# Binding VapC9: A Nanobody Interface, Residue by Residue

The target is VapC9, a PIN-like domain-containing protein from a Nitrososphaeria archaeon.

Target sequence: MEALLDTSFLMLIAEVGRDIISIIEDRLNDRLEPVVIKSVIDELVEISRRGGKRALIAKTALKVASSMKRIDSGIDVSTDEQLVRLSREMGVIVITSDFEMSRRLRESGCRYIYVNKRGEVYLNL

Starting binder, a nanobody, numbered sequentially along the chain: QVQLQESGGGLVQPGGSLRLSCAASGSISSFYLIGWYRQPPGKQREWVATINSRGTTYYADSVKGRFAISRDNAKNTVYLQMNDLKPEDTAVYYCNALSRGSRSWGQGTQVTVSS

Predicted starting complex, target first:
Amino acid sequence: MEALLDTSFLMLIAEVGRDIISIIEDRLNDRLEPVVIKSVIDELVEISRRGGKRALIAKTALKVASSMKRIDSGIDVSTDEQLVRLSREMGVIVITSDFEMSRRLRESGCRYIYVNKRGEVYLNL
Amino acid sequence: QVQLQESGGGLVQPGGSLRLSCAASGSISSFYLIGWYRQPPGKQREWVATINSRGTTYYADSVKGRFAISRDNAKNTVYLQMNDLKPEDTAVYYCNALSRGSRSWGQGTQVTVSS
């Protein structure tokens, strides 16, 4: 199944490793096909330029994302809004580790997966 | 750049039906997504329905069960069958296609639902 990954989740899996994707695949009993939008890549690039530990994590997140399918939403709105609109248009889930984003997805009627900082997976499909 | 042309709009009474057509200048099988947006008077453009290259369809909650999107690859045309129309469905309807990270829009067709 295709899944849109946001910046927070890419940062999380870059920091703690790729076993979170496998945990999600086991919970779904399905393979994930990650999709990353250009706006998320641009955010990671910006973070990677600021220095410090977060910048190093963002550089790793960019490497992880380089193997993933990439699309441009074609709409000039915030990254979070692009993800909401694409999720509805494409009928695909969003995976986030940002709790506020998970609430926005719920309120927008999107299917999503929330992963907290400890790597715990919460499904809202 | 792909050109999209909508047709089939008009004036209809509540409870009535219309079928919109979107003719594409290129093969619709090459689009990642193709579908319909609408802009109600005084509001922002909103998503209505999408059909992907495999024929899977998705709908906004406000139109689910009343509207049906379909495609005819031989004619490079996508259709929106609109049933049980309500005054809230009054809008300019736009065809939209996403291909390789670029969106193409049609010029729009007016749908007016009024008694």
């Amino acid at each position: 199944m295709e899944a849109l990954l946001d910046t927070s989740f890419l940062m999380l899996i870059a920091e703690v490793g790729r076993d979170i994707i496998s945990i999600i695949e086991d919970r779904l009993n399905d393979r994930l096909e990650p999709v990353v939008i250009k706006s998320v890549i641009d955010e990671l690039v910006e973070i990677s330029r600021r220095g410090g530990k977060r910048a190093l994590i963002a550089k790793t997140a960019l490497k992880v994302a380089s193997s993933m399918k990439r699309i441009d939403s074609g709409i000039d709105v915030s990254t979070d809004e692009q993800l909401v609109r694409l999720s509805r248009e494409m009928g695909v889930i969003v995976i986030t580790s940002d709790f506020e984003m998970s609430r926005r997805l719920r309120e927008s009627g999107c299917r999503y997966i929330y992963v907290n900082k400890r790597g715990e997976v919460y499904l809202n499909l | 750049q792909v050109q999209l042309q909508e047709s089939g709009g008009g004036l209809v009474q509540p409870g009535g039906s219309l079928r919109l057509s979107c003719a594409a200048s290129g093969s619709i099988s090459s689009f990642y997504l193709i579908g319909w947006y609408r802009q109600p008077p005084g509001k922002q453009r909103e998503w209505v329905a999408t059909i992907n290259s495999r024929g899977t369809t998705y709908y906004a909650d406000s139109v689910k069960g009343r509207f049906a999107i379909s495609r005819d690859n031989a004619k490079n045309t996508v259709y929106l069958q609109m049933n049980d129309l309500k005054p809230e469905d009054t809008a300019v309807y736009y065809c939209n296609a996403l291909s390789r990270g670029s969106r193409s829009w049609g010029q729009g067709t007016q749908v007016t639902v009024s008694s």

Every structure here, and every gain, loss or tie, is a computational estimate rather than a measurement.

## CDR3 arginine, CDR2 and the CDR1 tyrosine

Q: Round 1 starts from the starting binder, which is the current lead, and makes T50S + R103D. In CDR2, the T50 side chain hydrogen-bonds to the backbone of target E89. In CDR3, the R103 side chain hydrogen-bonds to the backbone of target S73, packs against G74 and forms a salt bridge with E89. Is T50S + R103D a gain-of-affinity substitution pair?

A: No, it is predicted to reduce affinity, and by a lot. The model finds no reliable placement for the variant, so its new contacts can't be read. A likely factor is charge: D103 is acidic, like E89, where R103 was its opposite. The starting binder remains the lead.

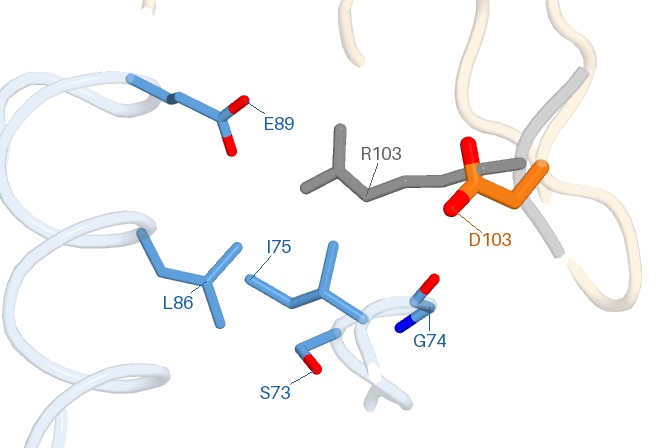
Close-up of R103D laid onto the earlier pose, old side chain gray, new one orange, and target residues, including S73, G74 and E89, blue. The close-ups each come from a single predicted structure, whose polar contacts are dashed; some don't hold up in repeat predictions, and the text doesn't count them.

Q: Round 2 tries Y32F + G101R + R103S. Y32, in CDR1, hydrogen-bonds to target E2 and packs against K69 and M90. G101, in CDR3, only grazes D72 and G74, and R103 has the contacts described above. Tell me whether this triple leaves the binder binding the target better or worse than the current lead.

A: Worse, by a wide predicted margin, again without a trustworthy pose. F32 lacks the tyrosine hydroxyl and S103 lacks the arginine's charge, so polar contacts with E2 and E89 are probably lost. The round can't divide the blame. The lead is unchanged.

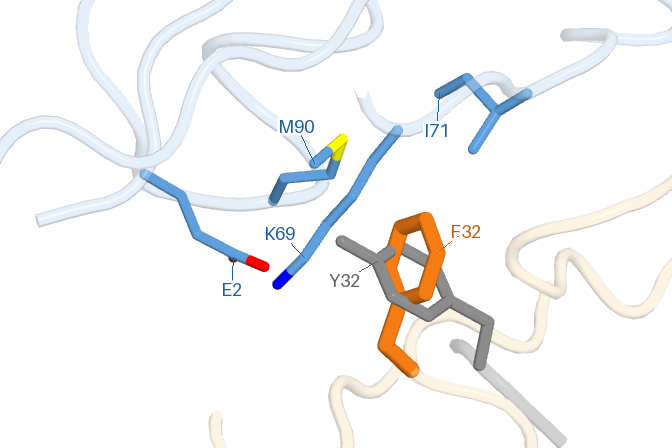
Close-up of Y32F with target residues E2, K69, I71 and M90.

Q: Round 3 stays in CDR2 with T50K + Y58W. T50 hydrogen-bonds to the backbone of target E89, while Y58 packs against M90 and G91. True or false: with T50K + Y58W, the binder no longer binds the target as well as the current lead?

A: True; it is predicted to bind much less well, and no dependable pose emerges. Both new side chains are larger than the ones they replace, so crowding is a plausible cause, though which one matters more is unknown. The lead stands.

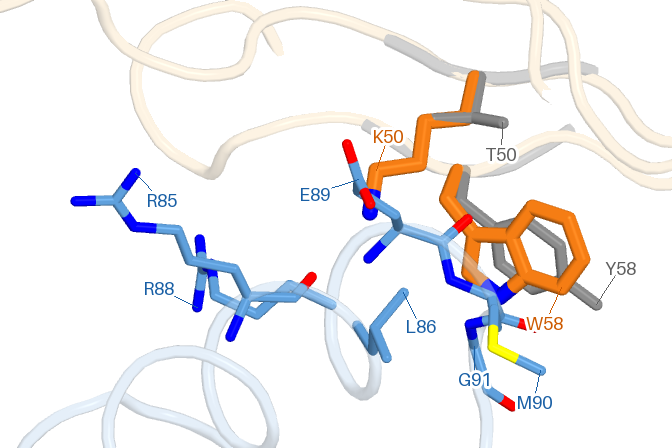
Close-up of Y58W and T50K laid onto the earlier pose, with target residues including R88, E89, M90 and G91.

Q: Round 4 combines Y58T + L98Y + R103H. Y58 packs against target M90 and G91, L98 in CDR3 lightly brushes D72, S73 and L86, and R103 holds its S73, G74 and E89 contacts. Does this variant represent an improvement in binding to the target?

A: No, a large predicted regression, with no pose firm enough to interpret. T58 is much smaller than tyrosine and has no aromatic ring, so it probably covers less of M90 and G91. The other two changes may contribute as well. The starting binder is still the lead.

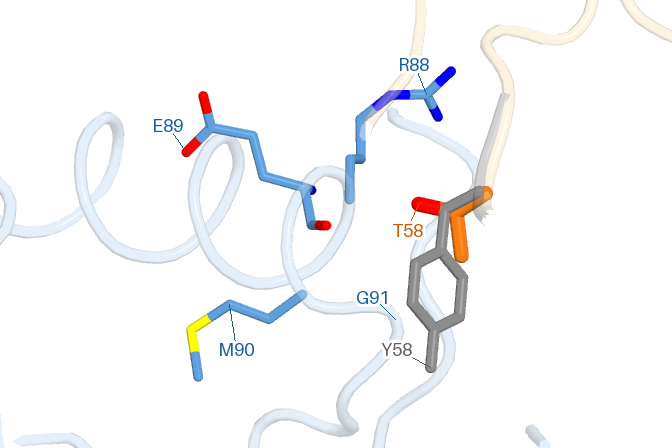
Close-up of Y58T laid onto the earlier pose, with target residues R88, E89, M90 and G91.

## The CDR1 face, beside E2, K69 and M90

Q: Round 5 makes Y32R + N52D + R100K. Y32 hydrogen-bonds to target E2 and packs against K69 and M90. N52 in CDR2 and R100 in CDR3 have no steady contact with the target. Were the binder to carry all three, how would it fare against the target relative to the current lead?

A: Likely better than the lead, by a plain predicted margin. R32 now forms a salt bridge with E2, and that pairing of opposite charges is a reasonable explanation, even though R32 also sits near the like-charged K69. D52 and K100 still touch nothing steadily, but their share can't be ruled out. All three substitutions carry forward in the new lead.

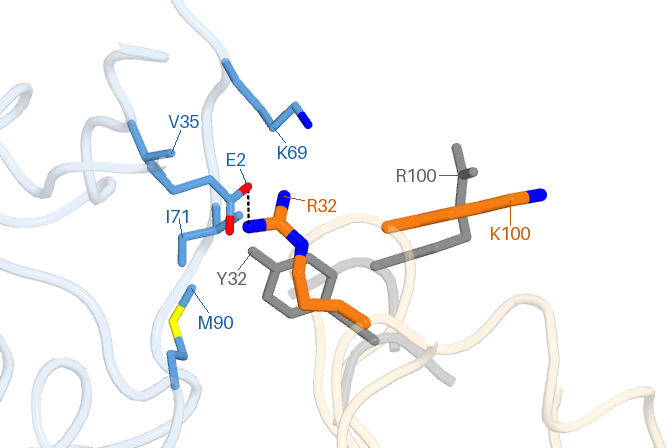
Close-up of Y32R and R100K, with target residues including E2, K69 and M90.

Q: Round 6 tests L33P + Y58M. L33, in CDR1, packs against target E89 and M90; Y58 packs against M90 and G91. Is L33P + Y58M a gain-of-affinity substitution pair?

A: No, it is expected to reduce affinity sharply, and the model can't place the variant reliably. Proline is a poor stand-in for leucine because it restricts the backbone, which may disturb CDR1. Y58M also removes an aromatic ring, so the cause remains shared. The round 5 binder stays in the lead.

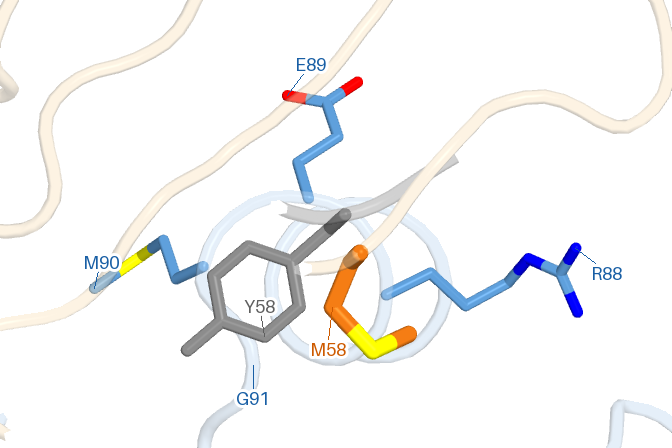
Close-up of Y58M with target residues R88, E89, M90 and G91.

Q: Round 7 makes R32P + L98V + G101N. R32 has its salt bridge with target E2, L98 only skims I71 and D72, and the G101 backbone hydrogen-bonds to the backbone of D72. Tell me whether the triple leaves the binder binding the target better or worse than the current lead.

A: Worse, and the predicted drop is large, with no settled pose. Proline carries no charge, so the attraction to E2 should disappear. Whether V98 or N101 adds harm is not resolved. The lead does not change.

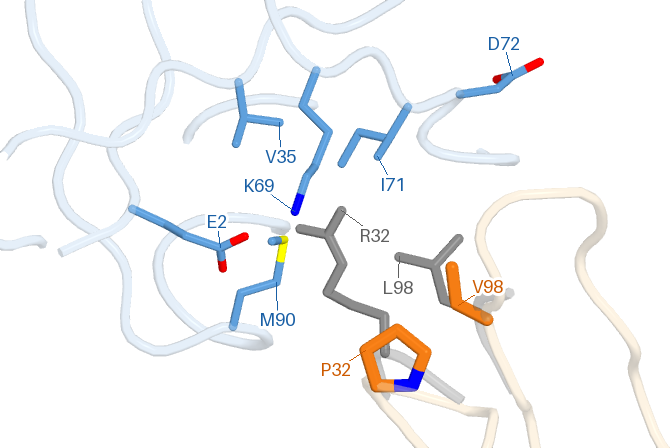
Close-up of R32P and L98V laid onto the earlier pose, with target residues including E2, K69, I71 and D72.

Q: Round 8 makes L33I + R54K. L33 packs against target E89 and M90, while R54, in CDR2, has no steady contact. True or false: with L33I + R54K, the binder no longer binds the target as well as the current lead?

A: False; it is predicted to bind better. I33 packs against the same two residues, and K54 still touches nothing steadily. Elsewhere, the T50 side chain now hydrogen-bonds to the backbone of E89, which may help, although the contacts don't show which substitution is responsible. Both carry forward.

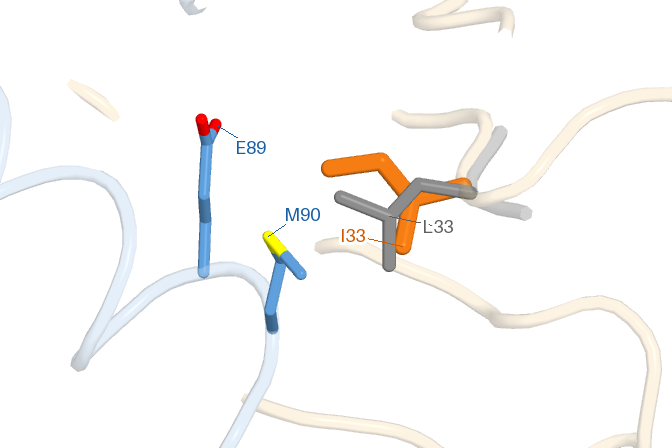
Close-up of L33I with target residues E89 and M90.

Q: Round 9 tries R32Q + Y58M + R103K. R32 pairs with target E2, Y58 packs against M90 and G91, and R103 reaches the S73 backbone, G74, I75 and E89. Does this variant represent an improvement in binding to the target?

A: No, a marked regression in the predictions. Here the binder settles into a different pose: Q32 packs against S73 and G74, M58 against E2, V35, I71 and M90, and K103 has no steady contact. Lysine keeps the positive charge of R103, so charge alone is apparently not enough at that position, at least in this combination. The round 8 binder remains the lead.

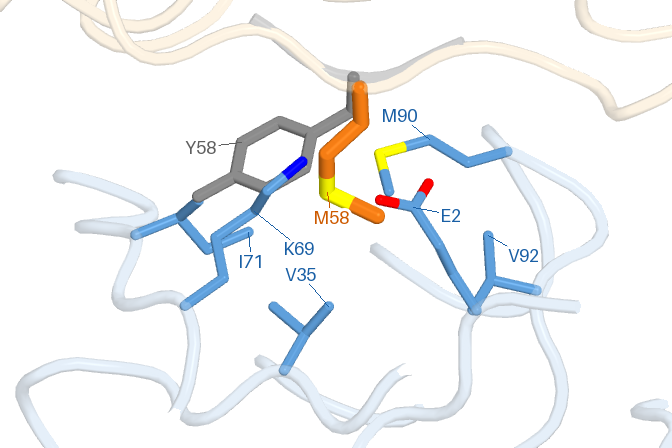
Close-up of Y58M, with the old binder laid onto the new pose and target residues including E2, V35, I71 and M90.

Q: Round 10 makes S30R + F31I + I34L, all in CDR1 and all at positions with no steady target contact. Were the binder to carry them, how would it fare against the target relative to the current lead?

A: Likely better than the lead, by a plain predicted margin. The new residues don't touch the target steadily either, so direct contacts don't explain the gain. Elsewhere, the Y58 side chain picks up a hydrogen bond to the backbone of M90 and L98 packs against S73, while binder D61 loses a salt bridge with target R88. All three substitutions are kept.

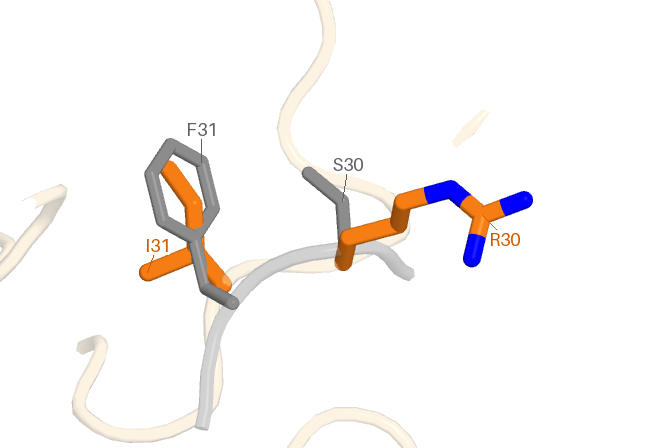
Close-up of S30R and F31I, with no target residue close enough to be drawn.

## Where the three loops meet the target

Q: Round 11 makes R32H + Y58F + R103Q. R32 pairs with target E2, Y58 hydrogen-bonds to the M90 backbone and packs against M90 and G91, and R103 contacts S73, G74, I75 and E89. Is this triple a gain-of-affinity substitution set?

A: No, it is predicted to cut affinity heavily, and no credible pose results. F58 keeps the ring but lacks the hydroxyl, and Q103 is neutral, so a hydrogen bond and a salt bridge are both likely casualties. The round 10 binder stays in the lead.

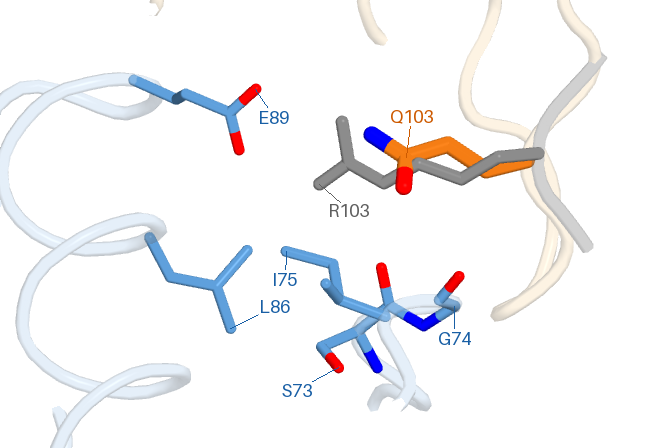
Close-up of R103Q laid onto the earlier pose, with target residues including S73, G74, I75 and E89.

Q: Round 12 pairs T50K + L98Q. The T50 side chain hydrogen-bonds to the E89 backbone and packs against E89, and L98 packs against target S73. Tell me whether the pair leaves the binder binding the target better or worse than the current lead.

A: Worse, with a steep predicted loss and no usable pose. K50 is longer and charged where a small polar residue sat, which may not fit. L98Q also swaps a greasy side chain for a polar one, so neither can be singled out. The lead holds.

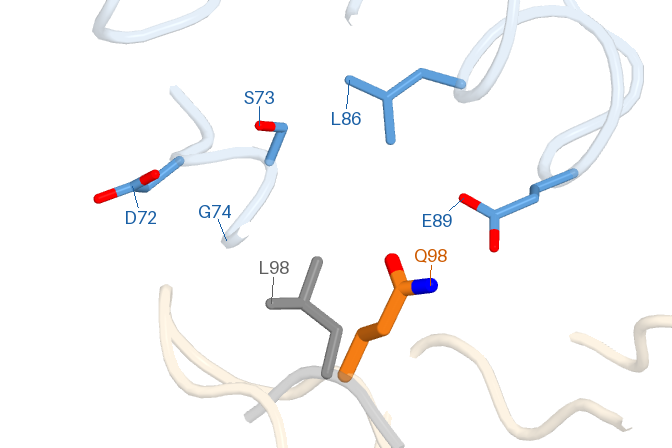
Close-up of L98Q laid onto the earlier pose, with target residues including D72, S73, G74 and E89.

Q: Round 13 alters adjacent CDR1 residues with R32W + I33N. R32 forms the salt bridge with target E2, and I33 packs against M90. True or false: with R32W + I33N, the binder no longer binds the target as well as the current lead?

A: True; it is predicted to bind far less well, and the pose is too uncertain to read. W32 has no charge to offer E2, and N33 is polar beside the hydrophobic M90. Either could account for the loss. Nothing carries forward.

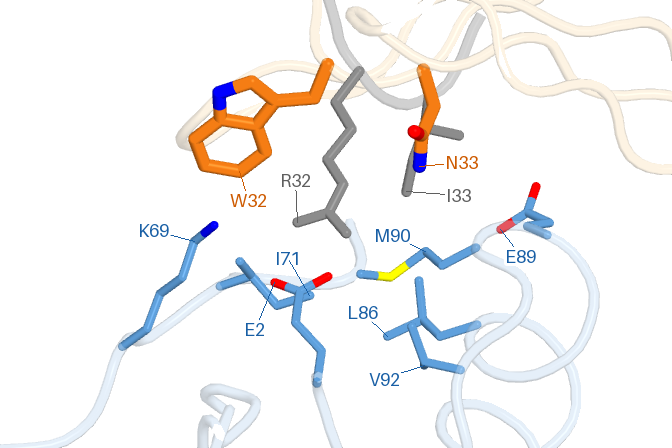
Close-up of R32W and I33N laid onto the earlier pose, with target residues including E2, K69, E89 and M90.

Q: Round 14 makes T50R + L98G + G101P. T50 hydrogen-bonds to the E89 backbone and packs against E89, L98 packs against target S73, and G101 makes slight contact with D72 and G74. Does this variant represent an improvement in binding to the target?

A: No, a severe predicted regression without a convincing pose. R50 is far bulkier than threonine, and G98 has no side chain to pack against S73. Rigid P101 is another possible culprit. The lead is the same.

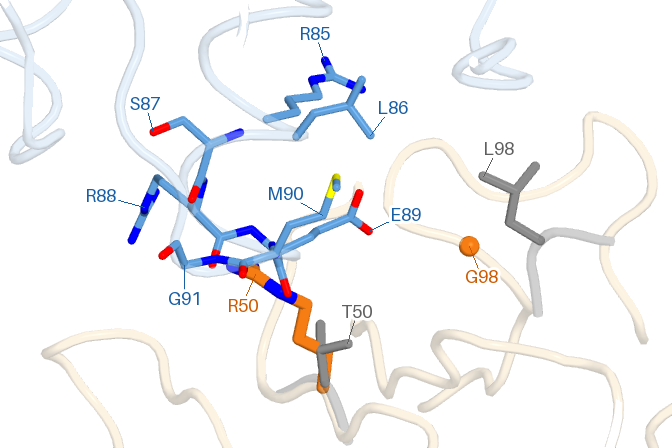
Close-up of T50R and L98G laid onto the earlier pose, with target residues including R88, E89, M90 and G91.

Q: Round 15 makes R32L + T50I + Y58R. R32 pairs with target E2, T50 hydrogen-bonds to the E89 backbone, and Y58 hydrogen-bonds to the M90 backbone while packing against M90 and G91. Were the binder to carry all three, how would it fare against the target relative to the current lead?

A: Likely much worse than the lead, with no clear pose. L32 and I50 can't supply the polar contacts of the residues they replace, and R58 loses the aromatic ring. The loss can't be assigned to one of them. The round 10 binder still leads.

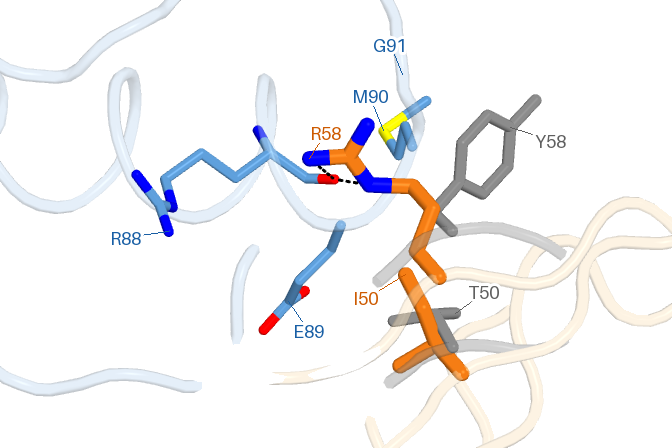
Close-up of Y58R and T50I with target residues R88, E89, M90 and G91.

Q: Round 16 makes Y58W + R103D. Y58 has its M90 backbone hydrogen bond and its packing against M90 and G91; R103 has its S73, G74, I75 and E89 contacts. Is Y58W + R103D a gain-of-affinity substitution pair?

A: No, affinity is predicted to fall a long way, and the binder can't be placed with confidence. D103 would again set an acid near E89, while W58 is aromatic but bulkier and lacks tyrosine's hydroxyl. The lead is kept.

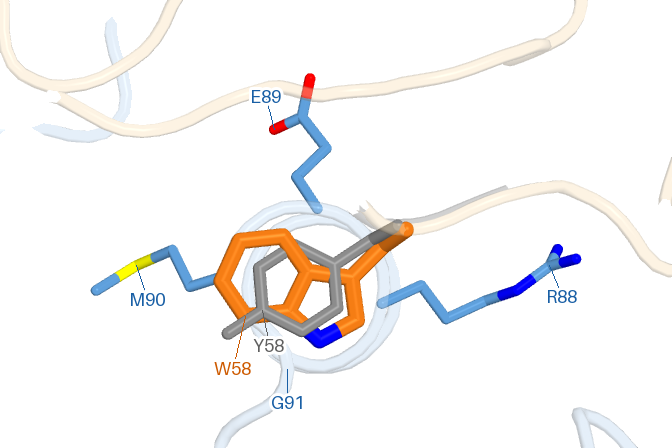
Close-up of Y58W laid onto the earlier pose, with target residues R88, E89, M90 and G91.

Q: Round 17 makes I33N + R103F. I33 packs against target M90, and R103 bonds to the S73 backbone, packs against G74 and I75, and pairs with E89. Tell me whether the pair leaves the binder binding the target better or worse than the current lead.

A: Worse, by a large predicted margin, and no firm pose appears. F103 is uncharged and can't replace the salt bridge to E89, while N33 again puts a polar group near M90. The two effects can't be separated.

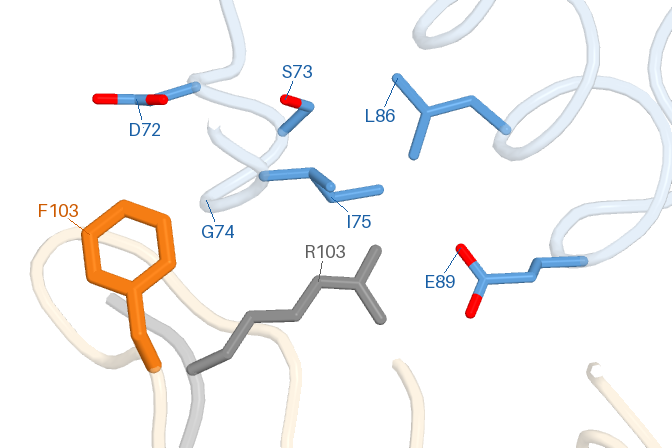
Close-up of R103F laid onto the earlier pose, with target residues including S73, G74, I75 and E89.

## The overall best binder

The best design is the round 10 binder, which carries S30R + F31I + Y32R + L33I + I34L + N52D + R54K + R100K. It is predicted to bind far better than the starting binder, and its modelled interface is moderately confident.

Final sequence: QVQLQESGGGLVQPGGSLRLSCAASGSISRIRILGWYRQPPGKQREWVATIDSKGTTYYADSVKGRFAISRDNAKNTVYLQMNDLKPEDTAVYYCNALSKGSRSWGQGTQVTVSS

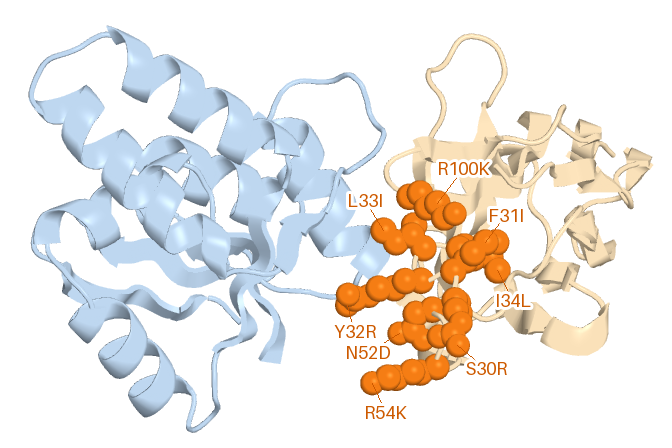
The whole final complex, target pale blue and binder pale orange, with side chains that differ from the start as orange spheres.

## What this target wants from a binder

The predictions favor a binder that meets the E89–G91 stretch with CDR1 and CDR2, reaches E2 from CDR1, and spans S73 to E89 with CDR3. Every round changes more than one residue, so each lesson is a pattern rather than proof.

At position 103, they favor arginine. Aspartate, serine, histidine, lysine, glutamine and phenylalanine all appear only in much weaker variants. At position 58, keep tyrosine, which offers both a ring and a hydroxyl; tryptophan, phenylalanine, threonine, methionine and arginine all coincide with large losses. At position 50, keep threonine, small and able to hydrogen-bond; serine, lysine, arginine and isoleucine do no better, though serine is tested only alongside R103D.

At position 32, arginine suits acidic E2 and arrives with a gain, despite nearby K69. At position 33, favor a hydrophobic residue such as isoleucine or leucine, and avoid proline and asparagine. Leucine at 98 and glycine at 101 are also best left alone, with less certainty because their contacts are lighter. Y37 and W47 touch E89 in the final model, but neither is ever varied.

Finally, residues away from the interface deserve attention: the round 10 substitutions touch nothing on the target, yet the predicted binding improves.